# Mutational analysis of a nanobody designed against a Rhodococcus Mov34/MPN/PAD-1 family protein

Target, a Rhodococcus Mov34/MPN/PAD-1 family protein (possibly a single domain): MTSRRRTVKRAQQVTITQAALASAEKAAWAALPFETGGILIGWRHEATVHIVDTLEVADGRAESHTYRRIHSAAQKHLDAYLAEHDDPHLGYIGEWHTHPRPQSPSPLDLASLRSVAQQLTSPIALLVVAVDPDRSGTTAHVRIGGRARFNRVTVTAASLDVLP

Starting nanobody (VHH): QVQLQESGGGLVQAGGSLRLSCAASGSISSFNVLGWYRQAPGKLRELVAAILGGDRIHYADSVKGRFTISRDNAKNTVYLQMNSLKAEDTAVYYCNARINAVAFFEEYWGQGTQVTVSS

Modelled complex:
Amino acid sequence: MTSRRRTVKRAQQVTITQAALASAEKAAWAALPFETGGILIGWRHEATVHIVDTLEVADGRAESHTYRRIHSAAQKHLDAYLAEHDDPHLGYIGEWHTHPRPQSPSPLDLASLRSVAQQLTSPIALLVVAVDPDRSGTTAHVRIGGRARFNRVTVTAASLDVLP
Amino acid sequence: QVQLQESGGGLVQAGGSLRLSCAASGSISSFNVLGWYRQAPGKLRELVAAILGGDRIHYADSVKGRFTISRDNAKNTVYLQMNSLKAEDTAVYYCNARINAVAFFEEYWGQGTQVTVSS
Repeated sequence: MTSRRRTVKRAQQVTITQAALASAEKAAWAALPFETGGILIGWRHEATVHIVDTLEVADGRAESHTYRRIHSAAQKHLDAYLAEHDDPHLGYIGEWHTHPRPQSPSPLDLASLRSVAQQLTSPIALLVVAVDPDRSGTTAHVRIGGRARFNRVTVTAASLDVLP
Repeated sequence: QVQLQESGGGLVQAGGSLRLSCAASGSISSFNVLGWYRQAPGKLRELVAAILGGDRIHYADSVKGRFTISRDNAKNTVYLQMNSLKAEDTAVYYCNARINAVAFFEEYWGQGTQVTVSS
């Protein structure tokens, strides 16, 4: 019997505001033929991650097709964002980047998410916004990195619920 | 790992005052969110007050002007001074500490202290 999917998927949900998703999609189109990315802002409630904003951390020095940012640059963006918001629940909840082709997260993307999740005691989201080159649209892929039973780090797919 | 322990709760008459303390087992200077939450029977846990980065302070509307949050980094302690207490302030009060950084998120809760305000 292989019904473990229901238990794991029920424990991990991701929501995103329509404005945050639109911002990431706009950045994805503007970055073509290159990738861009940054950090996700939101909060955690029980087993759910809520994305309310995407911050682009793109200084034009990324040379790989996989997002990787210097923590100091990303931290400066986070600090500036939080200084303008007096909501104690807002914070860093993950990372995002774009693909210039309709591709799901790569094995390298998943390995990077797992590496970050090993440093944390709470779930972390990866949002990948993939662009279709024939301009038929975008696809959002979400993965959750987190600790499972026996303190093992797992990366799982999650459904993405878009909220107004 | 950091452990948080609340103290200072008890029974008090309406109009009275209490001071809650939250002692941490380690340094609190690294946390950029320190806060107090409360939960009354049958209700959801709600934010009462928080100290944010840059020492900005946030209060719930229901407690503004009556409650004061503060901290003492040398003692690794967060305080909640509660004045002009009302019956609706009756709840279990929880201390919360959070690190809000890129690729580093930790959150800790205390076990709670009961505050009961009699009419």

The site centered on a target loop, His85 to Leu90, flanked by a helix bearing Ala74, Gln75, Leu78, Leu82 and Ala83 and a strand bearing Gly91 and Tyr92. In the starting model, the binder's framework and CDR2 gathered around this loop, while CDR3 extended to the helix and strand. Residues are numbered sequentially along each chain, without an antibody numbering scheme.

All structures and effects on binding were computed, and none was tested experimentally. Each variant was made from and compared with the baseline, the best design up to that point.

## 1. His58Asn/Val102Thr

Binder His58, in CDR2, hydrogen-bonded to the backbone of target Asp86 and rested against Pro88. Binder Val102, in CDR3, sat among target Ala74, Gln75, Leu78 and Tyr92. The model suggested that the pair lowered affinity.

Asn58 kept the hydrogen bond but lost target Pro88, while Thr102 added contact with target Ile39 and a hydrogen bond to Gln75. Either the lost ring packing or a hydroxyl in largely nonpolar surroundings could have been responsible.

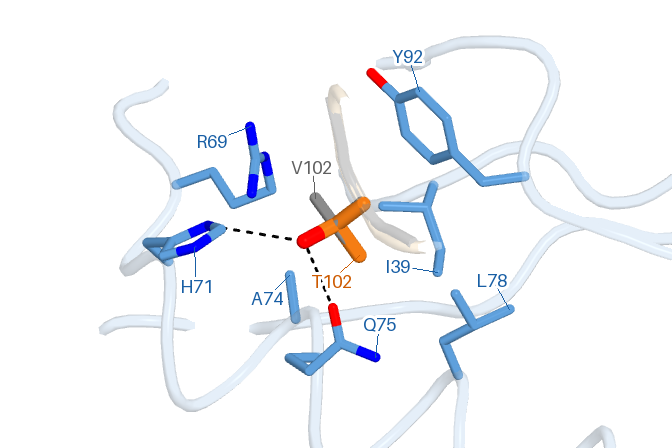
Val102Thr (old side chain gray, new orange) with target Ile39, Ala74, Gln75, Leu78 and Tyr92 (blue). Throughout, dashed lines are the polar contacts of just the one model drawn; only those that persist from model to model count as bonds in the text.

## 2. Leu52Ala/Val102Arg

Binder Leu52, in CDR2, lay against target Asp86 and Pro88, and Val102 against the target helix and Tyr92. With both mutations in place, the binder was predicted to fall far short of the baseline.

No reliable binding geometry emerged. Reduced packing on the loop and a long, charged replacement for valine were both plausible causes.

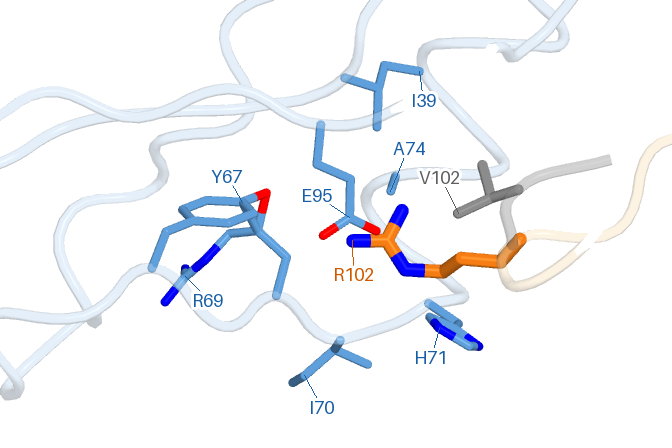
Val102Arg, superposed on the earlier design's pose, with target Ile39, Arg69, Ala74 and Glu95.

## 3. Arg56Trp/Ala101Asn

Binder Arg56, in CDR2, formed a salt bridge with target Asp86, hydrogen-bonded to the Leu82 backbone and touched Ala83. Binder Ala101, in CDR3, only grazed target Gln75, Leu78 and Tyr92. The predicted effect on binding was strongly unfavorable.

The binder could not be placed with confidence. Tryptophan cannot form a salt bridge, which may explain the loss, although Asn101 could have contributed.

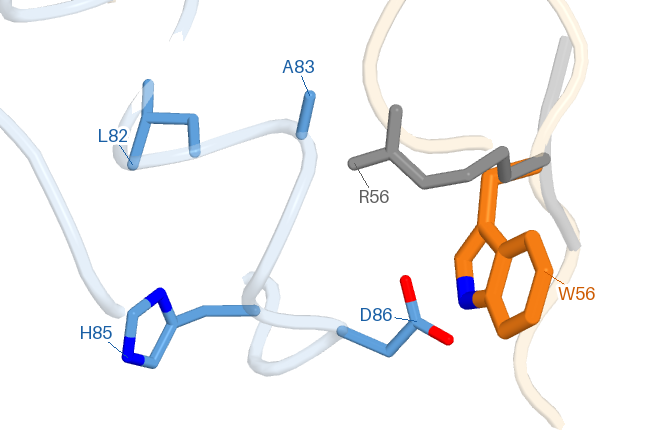
Arg56Trp, superposed on the earlier design's pose, with target Leu82, Ala83, His85 and Asp86.

## 4. Val102Gln/Ala103Gly

Binder Val102 nestled against the target helix, whereas its neighbor Ala103 made only glancing contact with target His71, Tyr92, Val116, Gln119 and Leu120. In this variant, the binder's modeled hold on the target was much weaker.

The complex was too uncertain for contacts to be assigned. A polar amide may have suited valine's niche poorly, but its effect could not be separated from that of the glycine.

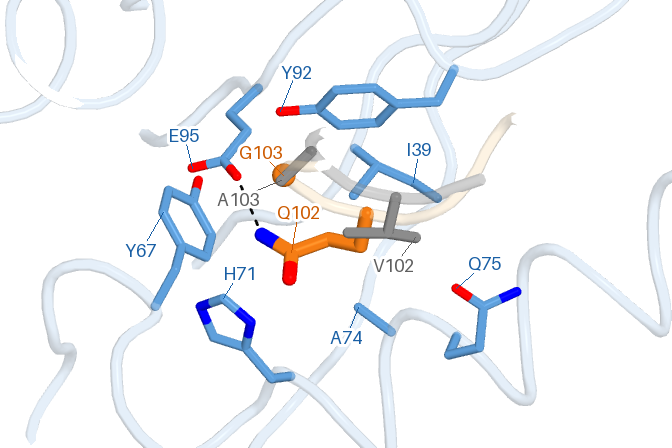
Val102Gln/Ala103Gly with target Ile39, His71, Ala74, Gln75 and Tyr92.

## 5. Arg98Tyr

Binder Arg98, in CDR3, hydrogen-bonded to the backbone of target Pro88. The model indicated that tyrosine left affinity lower than before.

Tyr98 made an equivalent bond, and binder Val102 gained contact with target Arg69, so the contacts did not explain the decline. Arginine's flexible, charged side chain may better complement the loop's backbone carbonyls.

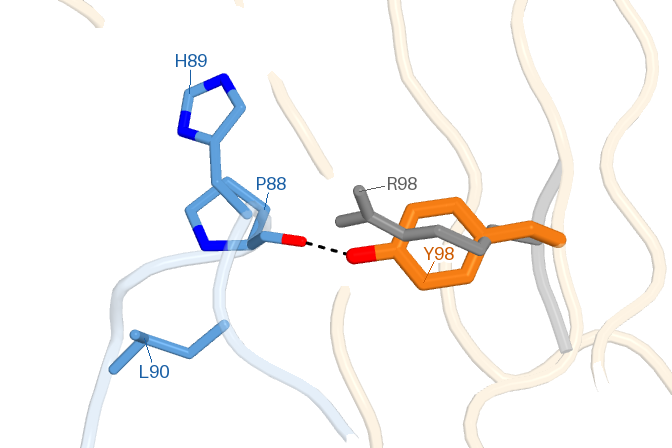
Arg98Tyr with target Pro88, His89 and Leu90.

## 6. Arg56Phe/Phe105Gln

Binder Arg56 paired with target Asp86, and binder Phe105, in CDR3, leaned on target Ser122. Carrying both mutations, the binder was expected to underperform the baseline by a wide margin.

No dependable pose was obtained. Loss of the salt bridge was again a plausible cause, possibly compounded by the loss of nonpolar surface at position 105.

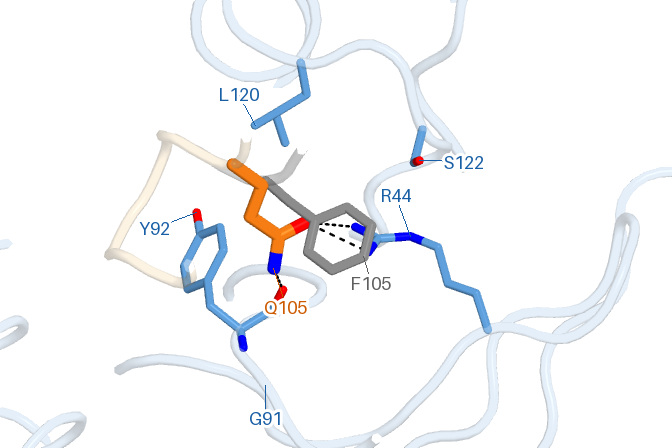
Phe105Gln with target Arg44, Tyr92, Leu120 and Ser122.

## 7. Ala103Trp

Binder Ala103 lay at the edge of contact with target His71, Tyr92, Val116, Gln119 and Leu120. Tryptophan had essentially no predicted effect on binding and was not retained.

Trp103 packed against target His71, Tyr92 and Val116 and hydrogen-bonded to Glu95, while the backbone of binder Val102 gained a bond to target His71. The cost of accommodating the large ring and desolvating polar groups may have offset these additions.

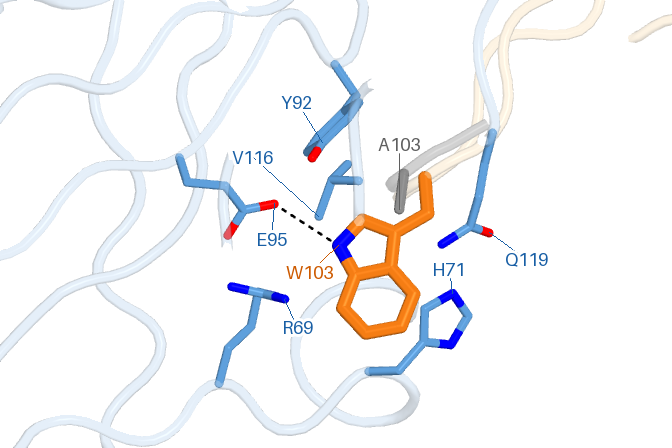
Ala103Trp with target His71, Tyr92, Glu95 and Val116.

## 8. Arg56Ala/Ala101Ser

Binder Arg56 engaged target Leu82, Ala83 and Asp86, while binder Ala101 scarcely reached the target. The variant's computed hold was far weaker, and the starting design remained the baseline.

Its placement was again uncertain. Every replacement of Arg56, aromatic or small, had accompanied a large loss, which implicated the arginine even though it was never mutated alone.

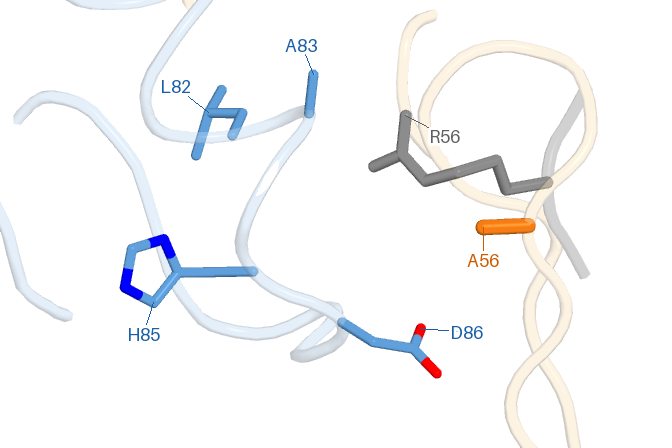
Arg56Ala with target Leu82, Ala83, His85 and Asp86.

## 9. Ala101Arg/Ala103Gly

Both binder alanines were peripheral, Ala101 near target Gln75 and Leu78, and Ala103 near target Tyr92 and Val116. The model suggested that the pair raised affinity, and this variant became the baseline.

Neither new residue made much contact, but binder Asn100 now packed against target Tyr92, and binder Val102 against target Ile39. The benefit may therefore have been indirect, through a better-seated CDR3, and could not be assigned to either mutation. Glycine's presence here also made Val102Gln the likelier liability in variant 4.

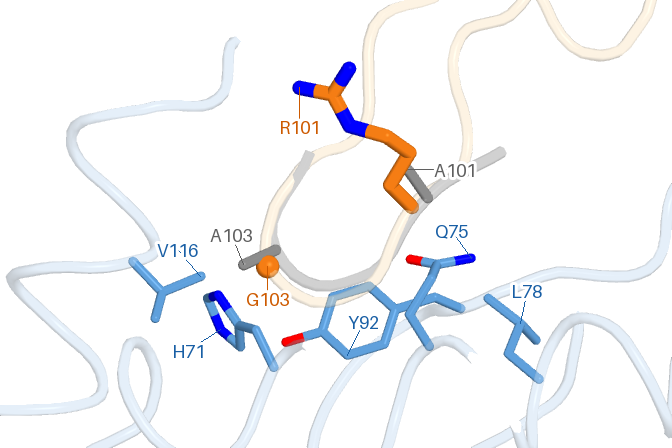
Ala101Arg/Ala103Gly with target His71, Gln75, Leu78, Tyr92 and Val116.

## 10. Phe105Pro

In the new baseline, binder Phe105 contacted target Arg44 and Ser122. With proline in place, the binder was predicted to outbind the baseline, and the mutation was carried forward.

Pro105 lay against target Tyr92 and Leu120 instead. Binder Arg98 gained a hydrogen bond to the backbone of target Leu90. Binder Asn100 exchanged its packing on target Tyr92 for contact with Leu82 and a backbone hydrogen bond to Gln75, while binder Val102 lost target His71. Proline restricts the backbone and may have favored a CDR3 conformation that fitted better overall.

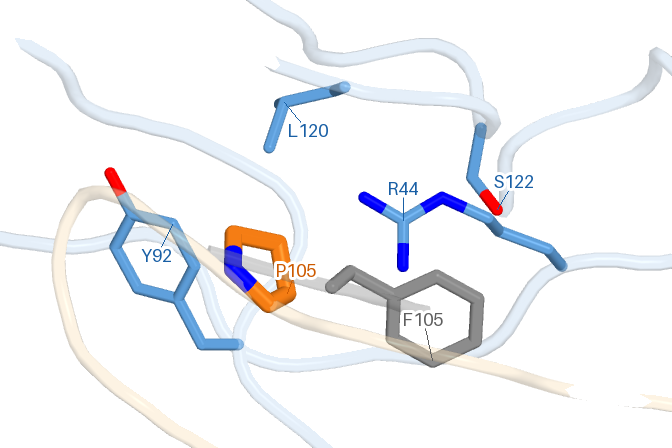
Phe105Pro with target Arg44, Tyr92, Leu120 and Ser122.

## 11. Arg101Lys/Gly103Ser

Binder Arg101 brushed target Gln75 and Tyr92, and the backbone of binder Gly103 now hydrogen-bonded to that tyrosine. The computed effect of the pair was unfavorable.

Lys101 remained peripheral, whereas Ser103 bonded to target Arg69 in place of Tyr92. Losing the backbone bond seemed the likelier cause, though the mutations were not separated.

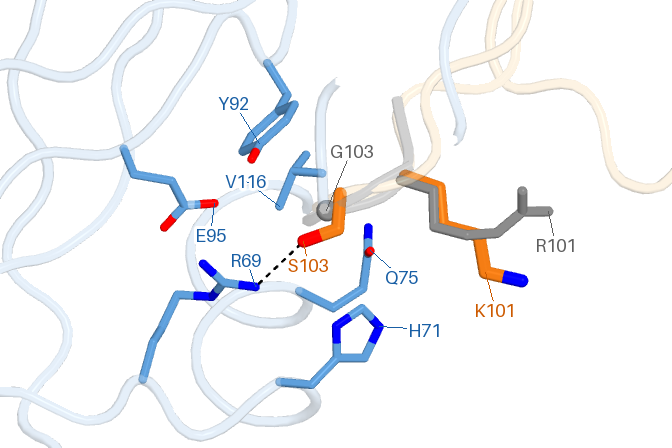
Arg101Lys/Gly103Ser with target Arg69, Gln75 and Tyr92.

## 12. Leu52Met/Phe104Ala

Binder Leu52 touched target Asp86 and Pro88, and binder Phe104, in CDR3, touched target Gln119 and Leu120. In this variant, the predicted hold on the target was stronger, and both mutations entered the baseline.

Met52 retained only target Pro88, and Ala104 hardly reached target Leu120, so the contacts did not account for the gain. Either a more flexible side chain at 52 or less bulk at 104 might have relieved strain.

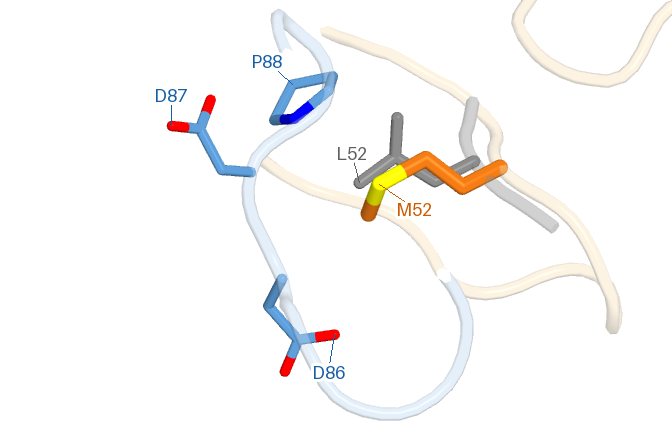
Leu52Met with target Asp86, Asp87 and Pro88.

## 13. Val102Arg

Binder Val102 occupied a pocket formed by target Ile39, Ala74, Gln75, Leu78 and Tyr92, with its backbone hydrogen-bonded to Gln75. According to the model, arginine reduced affinity.

Arg102 formed a salt bridge with target Glu95 and a hydrogen bond to the Arg69 backbone, but no longer packed against Gln75 or Leu78. The new polar interactions apparently did not repay the lost packing and the cost of burying a charge.

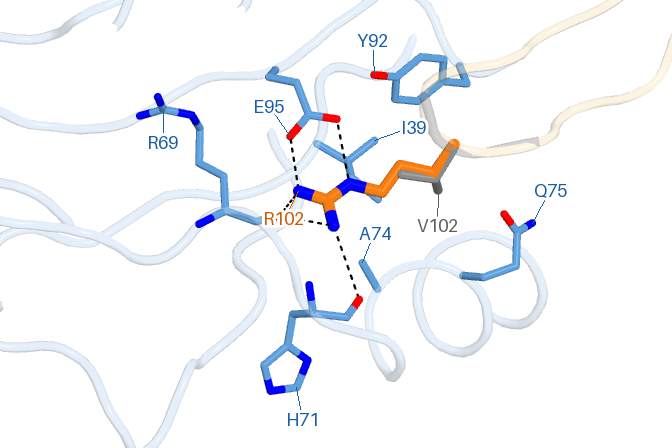
Val102Arg with target Ile39, Arg69, Ala74, Tyr92 and Glu95.

## 14. Arg101Ala/Val102Ala

Binder Arg101 made marginal contact with target Gln75 and Tyr92, while binder Val102 filled the adjacent pocket. With two alanines in their place, the binder was predicted to underperform the baseline.

Ala101 stayed marginal. Ala102 kept its backbone bond and contact with target Ala74 and Tyr92, but lost packing against Ile39, Gln75 and Leu78. An underfilled pocket was a likely cause, although removing Arg101 may also have mattered.

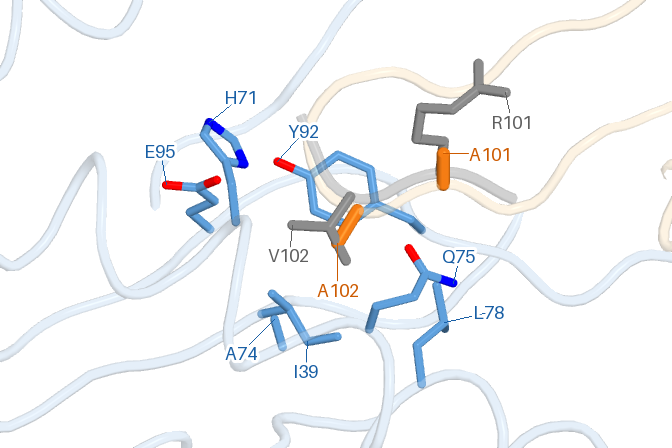
Arg101Ala/Val102Ala with target Ile39, Ala74, Gln75, Leu78 and Tyr92.

## 15. Gly103Ile

Binder Gly103 hydrogen-bonded through its backbone to target Tyr92. The modeled effect of isoleucine was highly unfavorable.

Ile103 touched target Arg69 and Val116, but the bond to Tyr92 disappeared, as it had with serine. Because tryptophan had been tolerated in place of alanine in the starting design, size alone was an unlikely explanation. The remodeled CDR3 may have relied on a backbone conformation accessible to glycine but difficult for a β-branched residue.

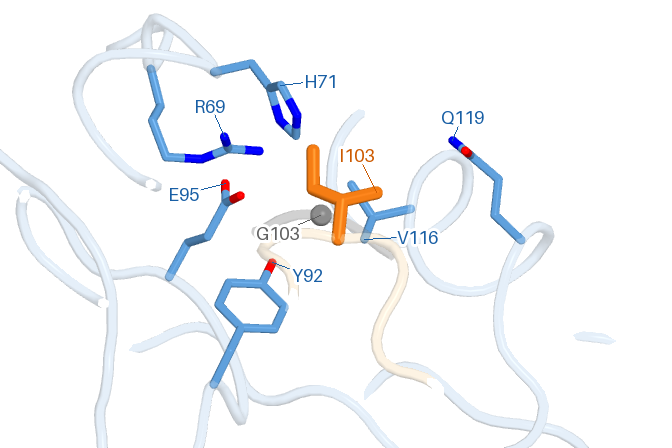
Gly103Ile with target Arg69, Tyr92 and Val116.

## 16. Arg98Gly

Binder Arg98 hydrogen-bonded to the backbones of target Pro88 and Leu90. In the glycine variant, the expected hold on the target was weaker.

Gly98 made no persistent contact, although binder Asn100 gained packing against target Gly91. Together with the tyrosine result, this suggested that arginine's particular reach, charge and hydrogen bonding suited the loop.

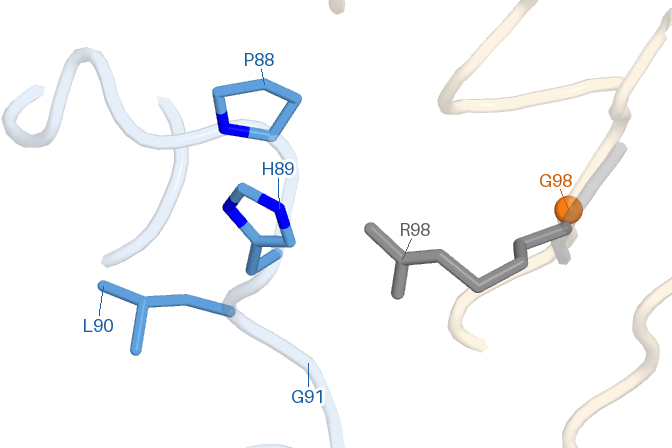
Arg98Gly with target Pro88, His89, Leu90 and Gly91.

## 17. Arg98Val/Pro105Ser

Binder Arg98 held the backbone of the target loop, and binder Pro105 rested on target Tyr92 and Leu120. The model suggested that the pair left affinity far lower than before.

Val98 had no stable target contact, while Ser105 touched target Tyr92 and bonded to its backbone. Binder Asn100 shifted from target Gln75 to Leu90 and Gly91, and binder Glu106 reached target Leu120. Removing both the arginine's bonds and the proline's constraint may have let CDR3 settle less favorably.

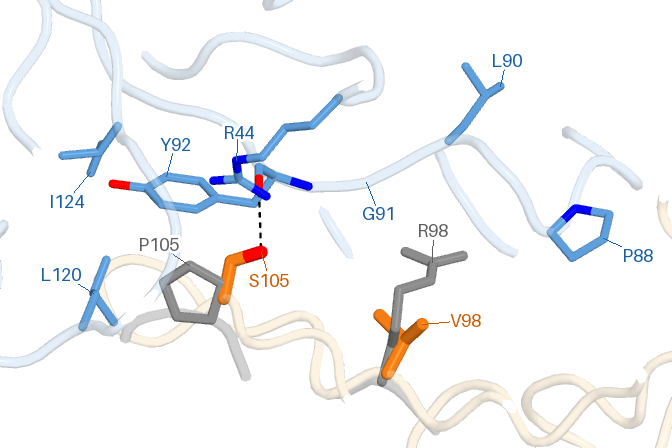
Arg98Val/Pro105Ser with target Pro88, Leu90, Gly91, Tyr92 and Leu120.

## Final design and target preferences

The best design was variant 12, which carried Leu52Met/Ala101Arg/Ala103Gly/Phe104Ala/Phe105Pro. It was predicted to bind far better than the starting nanobody, and its interface was modeled with confidence.

Final sequence: QVQLQESGGGLVQAGGSLRLSCAASGSISSFNVLGWYRQAPGKLRELVAAIMGGDRIHYADSVKGRFTISRDNAKNTVYLQMNSLKAEDTAVYYCNARINRVGAPEEYWGQGTQVTVSS

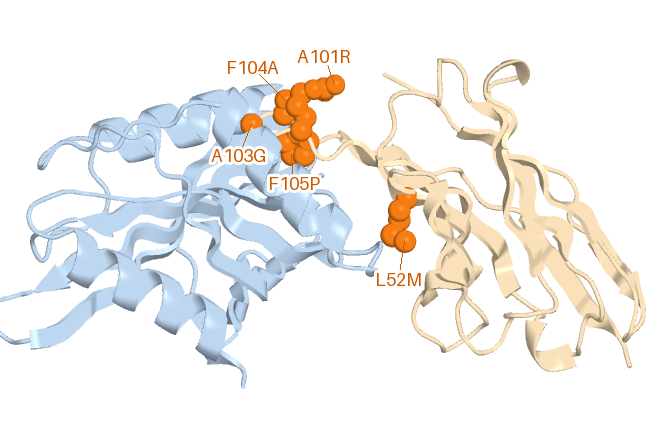
The final complex, with the target in pale blue, the binder in pale orange and side chains that differ from the start as orange spheres.

At the target loop, the predictions favored nonpolar packing flanked by two arginines. Binder Leu47, Ala50, Met52 and His58 surrounded target Pro88. Binder Arg56 paired with target Asp86, and binder Arg98 bonded to the backbones of target Pro88 and Leu90.

Toward the helix and strand, they favored a compact, nonpolar valine at binder position 102, glycine at 103 for its backbone bond to target Tyr92, and proline at 105 against target Tyr92 and Leu120. Binder Asn100, never mutated, engaged target Gln75 and Leu82. Binder Arg101 and Ala104 made little direct contact, and their individual contributions remained unresolved.

The predictions argued against replacing Arg56 or Arg98, placing a polar, charged or smaller residue at 102, or adding a side chain at 103 once its backbone bond had formed. Overall, they appeared to favor a well-seated CDR3 backbone over extra contacts from larger side chains.